Engineer: The target is a thioredoxin from Mycoplasmatota: MPIFDIHSTEDINNKILTSPNVVIVFHQPNCGACILYENTIDEVNKKFDNQNLVIIRMNVRENPNFARENLVQGTPTSLFYKNGKQVRRFEGYVTTEVLEGHLKNSKLIS

The starting minibinder is: DRAEELLERLNELLRRLASERPLSAESARYFELYYPFPEPESPREMFLRNYAFIKRYAERVGSERALRELDEIMEEFRQ

The two are predicted to dock like this:
Amino acid sequence: MPIFDIHSTEDINNKILTSPNVVIVFHQPNCGACILYENTIDEVNKKFDNQNLVIIRMNVRENPNFARENLVQGTPTSLFYKNGKQVRRFEGYVTTEVLEGHLKNSKLIS
Amino acid sequence: DRAEELLERLNELLRRLASERPLSAESARYFELYYPFPEPESPREMFLRNYAFIKRYAERVGSERALRELDEIMEEFRQ
Repeated sequence: MPIFDIHSTEDINNKILTSPNVVIVFHQPNCGACILYENTIDEVNKKFDNQNLVIIRMNVRENPNFARENLVQGTPTSLFYKNGKQVRRFEGYVTTEVLEGHLKNSKLIS
Repeated sequence: DRAEELLERLNELLRRLASERPLSAESARYFELYYPFPEPESPREMFLRNYAFIKRYAERVGSERALRELDEIMEEFRQ
């Protein structure tokens, strides 16, 4: 499944409501930690492609109101949704191993 | 403009460096960085911030090549 670059509030909410496992990554241009996190996100997406994991990248400059409504005060910020409910939130870059742990503990992957 | 052009070079350097010399989980703890979501910064401010970030990364992973590339980019920035 491809990584989605979606910035519309309506389209993001539709993904949250229609997909069992959703990760939203808030990012911005020229953010060094965001650049590091791209590698983590790519590796996780490839590794868990067969588990219906939906990853959305949300550029906060494209829809700053959505970011603010979700209390995003910096990037990268990751929100986990399971069956339409937010189940985890964290800020900052993490490695692939750490992200996998978060996803497993939150039951977004097995 | 010149700062924007050099900023793109910094970003490309970081992508290449991170791909070639990824951080260990232990080292990554010192880079759990979080960029505030303020009003947009000028290209010059973004350059200086990103330069400092990438320099720290290059030092941590021990990349002499990246450090030399950073010196070259900074020299052009100061001109």

Where does it sit?

Analyst: Its first and third helices cover target N30, G32, I35 and L36, while a loop follows target Q73 to T75. All structures and outcomes here are computed, not measured.

Engineer: What about the binder replacements R15->K, F31->W and P36->G?

Analyst: R15 touches target I35 and pairs with E38, F31 grazes Y93, and P36's backbone hydrogen-bonds to Q28. Predicted affinity falls. The salt bridge and that hydrogen bond vanish, and glycine may loosen the loop.

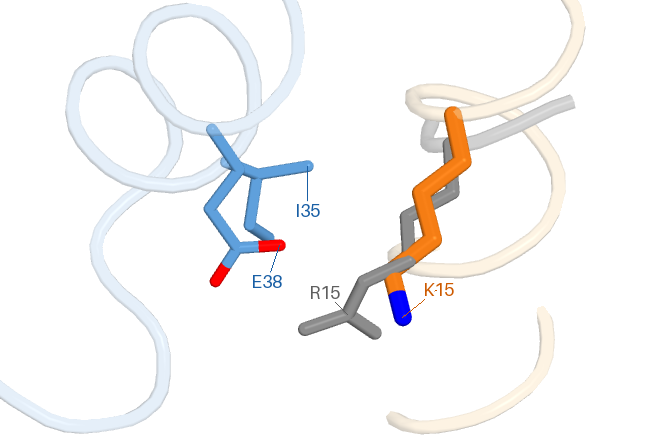
Binder R15->K near target I35 and E38, with old side chains gray, new ones orange and target residues blue. Each close-up shows one of several predicted models, with close polar atoms joined by dashes; only those that persist from model to model count as bonds in the text.

Engineer: Next, N11->L, L14->K and P36->V?

Analyst: N11 hydrogen-bonds to target N30, L14 rests on G32, I35 and L36, and P36 meets Q28. The candidate badly underperforms in silico, with no reliable pose. Lysine probably suits that hydrophobic patch poorly.

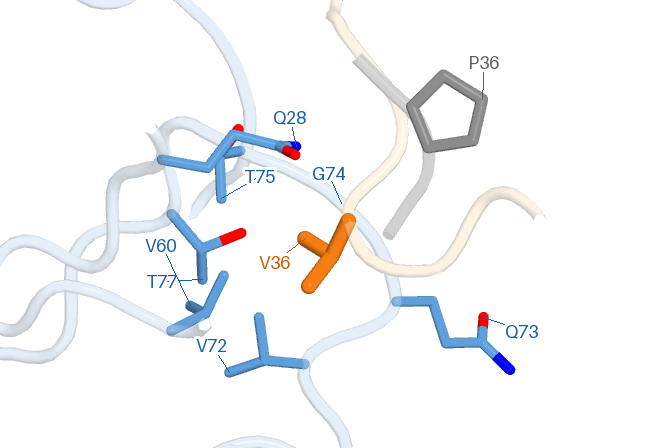
P36->V, overlaid on the earlier pose, near target Q28 and Q73.

Engineer: And A28->G, P40->V and F53->P?

Analyst: A28 brushes target Y93 and T95, P40 has no stable contact, and F53 covers G32 and L36. Predicted affinity falls sharply. None of the new residues keeps a contact, and proline and glycine may destabilize their helices.

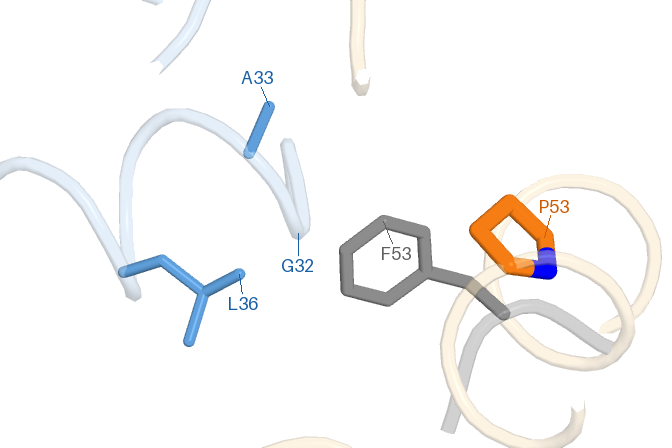
F53->P near target G32, A33 and L36.

Engineer: How do N11->F, L33->M and Y34->F fare?

Analyst: N11 hydrogen-bonds to target N30, L33 grazes Y93 and its surroundings, and Y34 hydrogen-bonds to G74 and E91. Predicted affinity is essentially unchanged, so the start remains the running best. Both phenylalanines keep packing without those bonds, while M33 gains target L36 and a backbone bond to Y93, perhaps compensating.

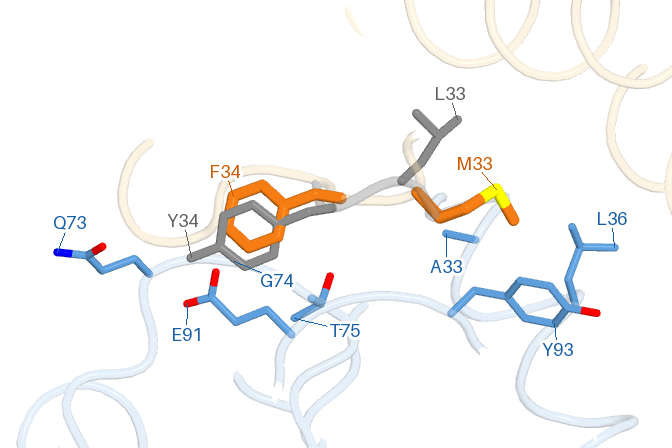
Y34->F and L33->M near target L36, G74, E91 and Y93.

Engineer: What of N11->S, L14->A and Y35->D?

Analyst: N11 and L14 both touch target I35, and Y35 lies on C31 and G32, pairing backbones with T75. Predicted affinity falls steeply, and no dependable pose emerges. Lost helix packing or a partly buried aspartate could be responsible.

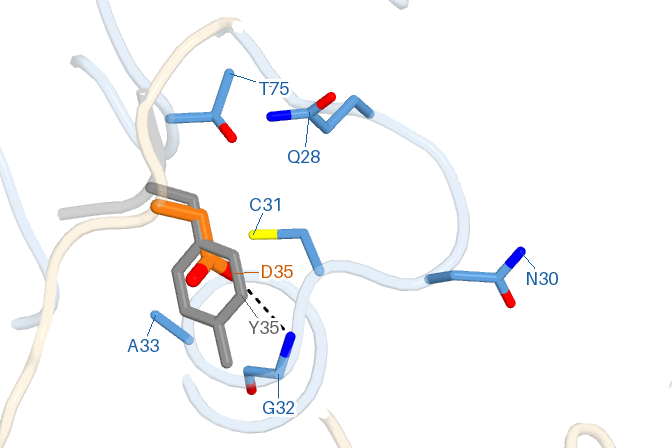
Y35->D near target C31, G32 and T75.

Engineer: Then L14->Y, A18->Q and F37->V?

Analyst: L14 sits on target G32, I35 and L36, A18 skims L36 and N39, and F37 contacts V60, P64, A67 and Q73. This underperforms heavily in silico, without a trustworthy pose. Position 14 may need leucine's size and shape, though no candidate isolates it.

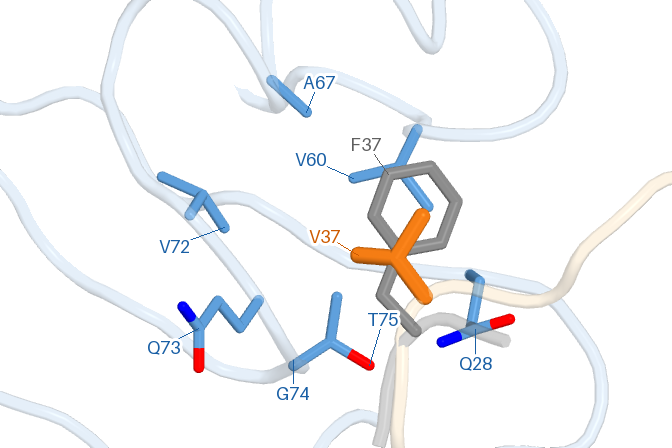
F37->V near target V60, A67 and Q73.

Engineer: Suppose we take A25->E, L33->S and Y35->S?

Analyst: A25 grazes target T95, L33 grazes A33 and Y93, and Y35 engages C31, G32 and T75. Predicted affinity rises, and all three enter the running best. S35 retains C31 and the T75 backbone bond, E25 and S33 touch only lightly, and binder F53 gains target A33. Small, uncharged serines may let the loop settle.

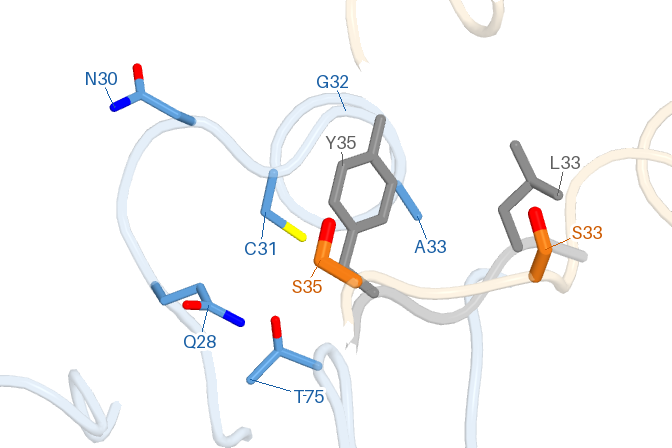
Y35->S and L33->S near target C31, A33 and T75.

Engineer: From there, L7->Y, F31->V and F53->Y?

Analyst: L7 touches target N30, F31 now touches Y93, and F53 covers G32, A33 and L36. Predicted affinity falls a long way. The tyrosines keep those contacts, but V31 loses Y93 and binder N11 loses its N30 bond. Added hydroxyls may fit poorly in a snug interface.

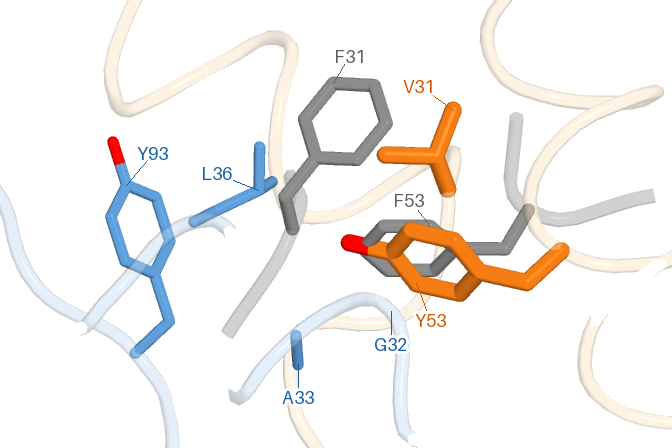
F53->Y and F31->V near target G32, L36 and Y93.

Engineer: How about A28->I, E32->K and E39->Q?

Analyst: A28 rests on target Y93, E32 brushes E91 to Y93, and E39 brushes Q28 and R61. It underperforms in silico. I28 keeps Y93, K32 only grazes A33, and Q39 loses contact. Binder S35, P36 and F37 each shed an interaction, suggesting a shifted loop.

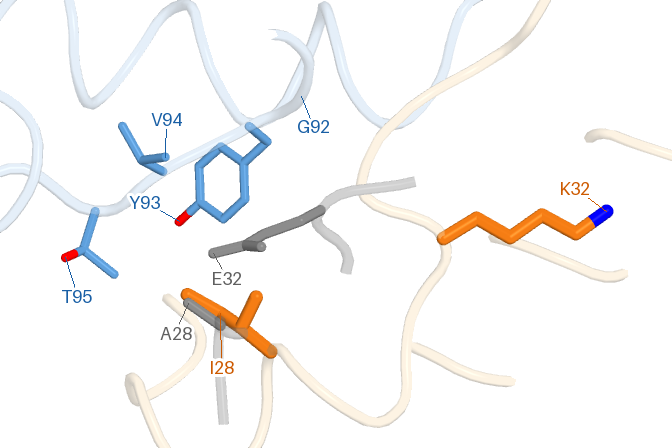
A28->I and E32->K near target G92 to T95.

Engineer: And R15->E, Y34->F and F53->I?

Analyst: R15 pairs with target E38, Y34 hydrogen-bonds to E91, and F53 spans G32, A33 and L36. Predicted affinity falls markedly. Both polar links go, and I53 keeps only G32. Since Y34->F was tolerated earlier, charge reversal and the lost ring are likelier causes.

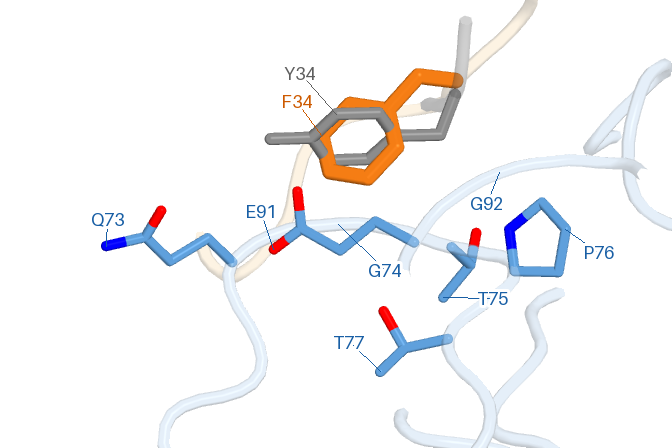
Y34->F near target Q73, G74 and E91.

Engineer: What happens with Y34->P, F37->L and E39->G?

Analyst: Y34 touches target G74, T75 and E91, F37 touches V60, P64 and A67, and E39 skims Q28 and R61. This outperforms the running best in silico and replaces it. P34 adds G92, L37 lies against V60 and V72 to G74, and G39 makes no lasting contact. Binder E32 gains a backbone bond to target Y93. Proline may brace the loop while leucine tucks closer.

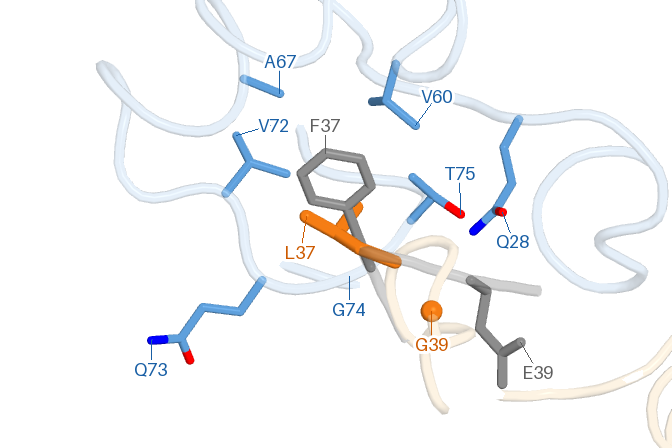
F37->L and E39->G near target Q28, V60 and V72 to G74.

Engineer: Now L7->A, E32->N and F53->I?

Analyst: L7 touches target N30, E32 pairs backbones with Y93, and F53 covers G32, A33 and L36. There is a large fall in predicted affinity. A7 and I53 hardly reach the target, and N32 touches Y93 without the bond. Thinner packing probably contributes.

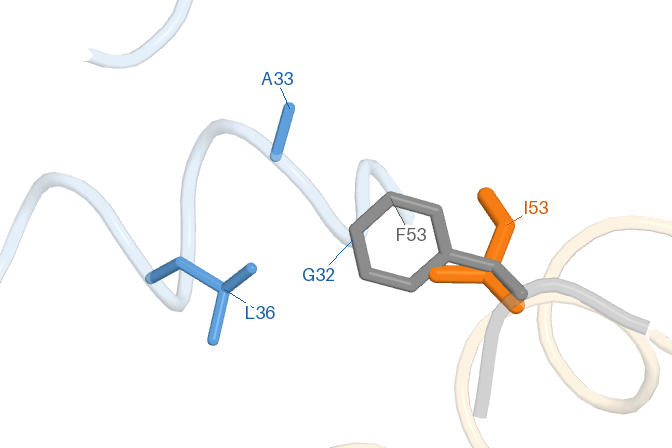
F53->I near target G32, A33 and L36.

Engineer: Consider E25->R, F31->Y and L37->F.

Analyst: E25 sits near the like-charged target E97, F31 now touches L36, and L37 lies along V60 and V72 to G74. The candidate underperforms severely in silico, although R25 forms a salt bridge with E97. Y31 makes only glancing contacts, and F37 shifts toward P64 and A67. Altered packing may outweigh the new charge pair.

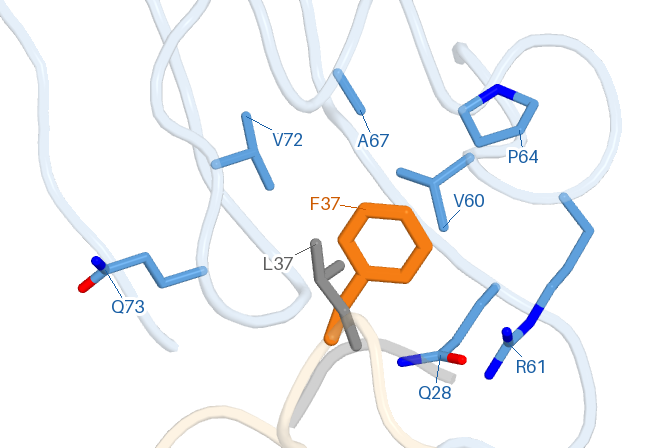
L37->F near target V60, P64, A67 and Q73.

Engineer: And E25->D, E32->V and L37->A?

Analyst: E25 neighbors target E97, E32 bonds to Y93's backbone, and L37 reaches V60 and V72 to G74. Predicted affinity falls considerably. D25 gains a hydrogen bond to T95, but V32 loses the backbone bond and A37 retains only Q73. Alanine seems too short here.

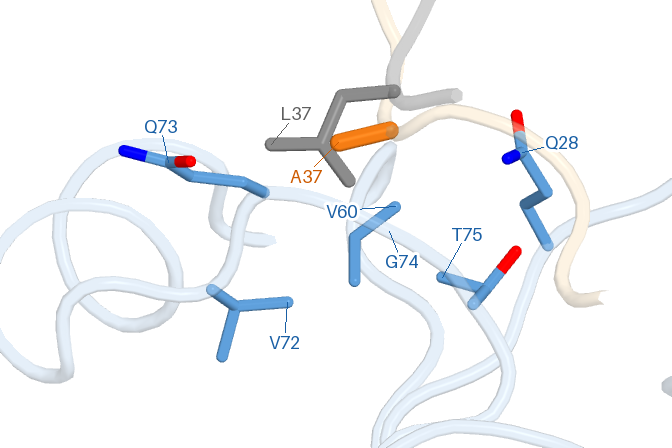
L37->A near target V60, V72 and Q73.

Engineer: What about E32->D, M46->K and F53->L?

Analyst: E32 bonds to target Y93, M46 rests on N30, and F53 spans G32, A33 and L36. In silico, it underperforms by a wide margin. D32 and K46 merely brush the target, and L53 keeps only G32. Leucine apparently cannot match the ring's flat coverage.

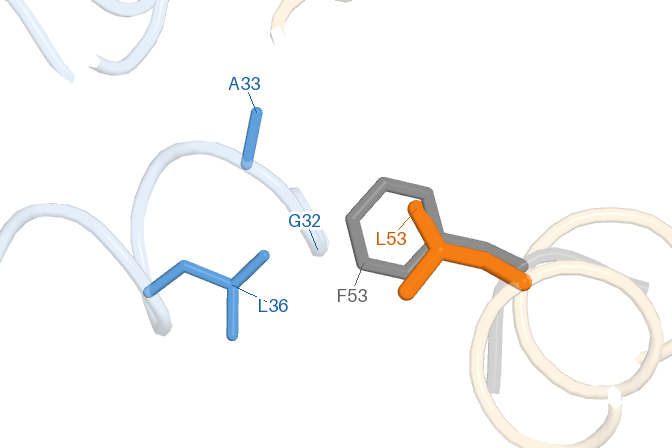
F53->L near target G32, A33 and L36.

Engineer: Next, N11->A, E25->S and F53->M?

Analyst: N11 engages target N30 and I35, E25 faces E97, and F53 covers G32, A33 and L36. Predicted affinity falls substantially. S25 hydrogen-bonds to T95 and E97, but M53 misses A33, and both A11 and binder M46 lack contact with N30. Those losses plausibly dominate.

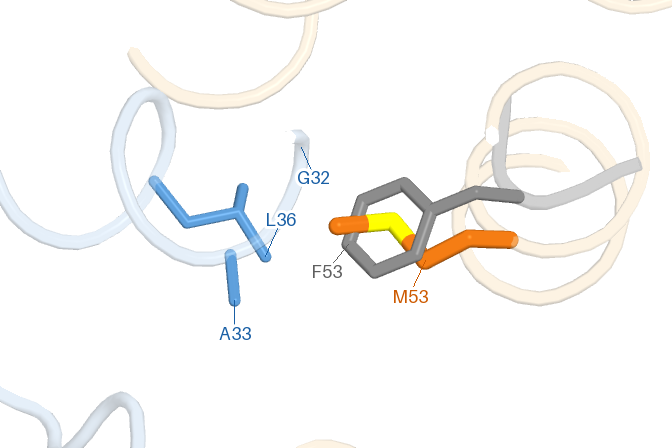
F53->M near target G32, A33 and L36.

Engineer: How do L7->W, L23->H and F53->H do?

Analyst: L7 touches target N30, L23 grazes L36 and Y93, and F53 lies over G32, A33 and L36. They underperform greatly in silico, leaving no credible pose. Tryptophan's bulk or the histidines' polarity may disturb the packing.

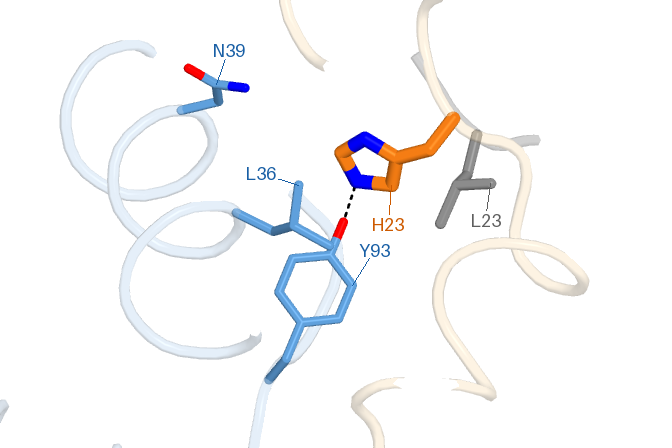
L23->H near target L36, N39 and Y93.

Engineer: And A18->S, S19->R and P38->S?

Analyst: A18 and S19 skim target N39, while P38 touches Q28, V60 and R61. Predicted affinity rises, so all three join the running best. S18 hydrogen-bonds to N39, which may help, R19 still only grazes it, and S38 loses contact. The contacts don't show whether those last two contribute.

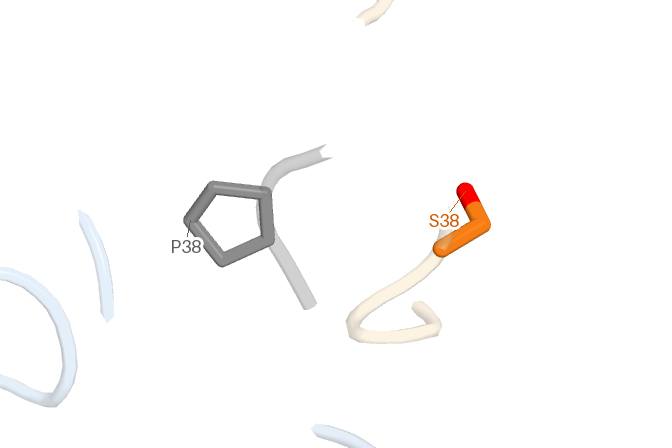
P38->S, with the old binder overlaid on the new pose and no target residue close enough to draw.

Engineer: Which design is best overall?

Analyst: That one, which far outperforms the start in silico and has a confidently predicted interface: DRAEELLERLNELLRRLSRERPLSEESARYFESPSPLSGPESPREMFLRNYAFIKRYAERVGSERALRELDEIMEEFRQ

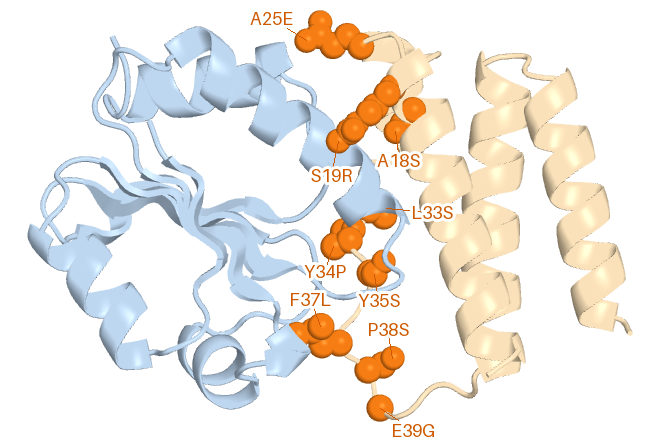
The final complex, target pale blue and binder pale orange, with side chains differing from the start as orange spheres.

Engineer: So what does this target want?

Analyst: Replacements came in groups, so individual roles are inferred. The predictions favor hydrophobic cover over target G32, A33, I35 and L36, supplied by binder L14 and F53, with F31 and Y57 alongside. Every candidate replacing L14 or F53 fares far worse. Binder L7, N11, M46 and N50 surround target N30, while R15 pairs with target E38 and S18 hydrogen-bonds to target N39.

In the binder loop, they favor compact P34 and S35 and a medium-sized hydrophobe, L37, with backbone bonds from positions 32, 35, 36 and 37 to target Y93, T75, Q28 and Q73. They disfavor charge at binder 14 or 35, losing the salt bridge at 15, and giving up central packing for polar contacts at the rim.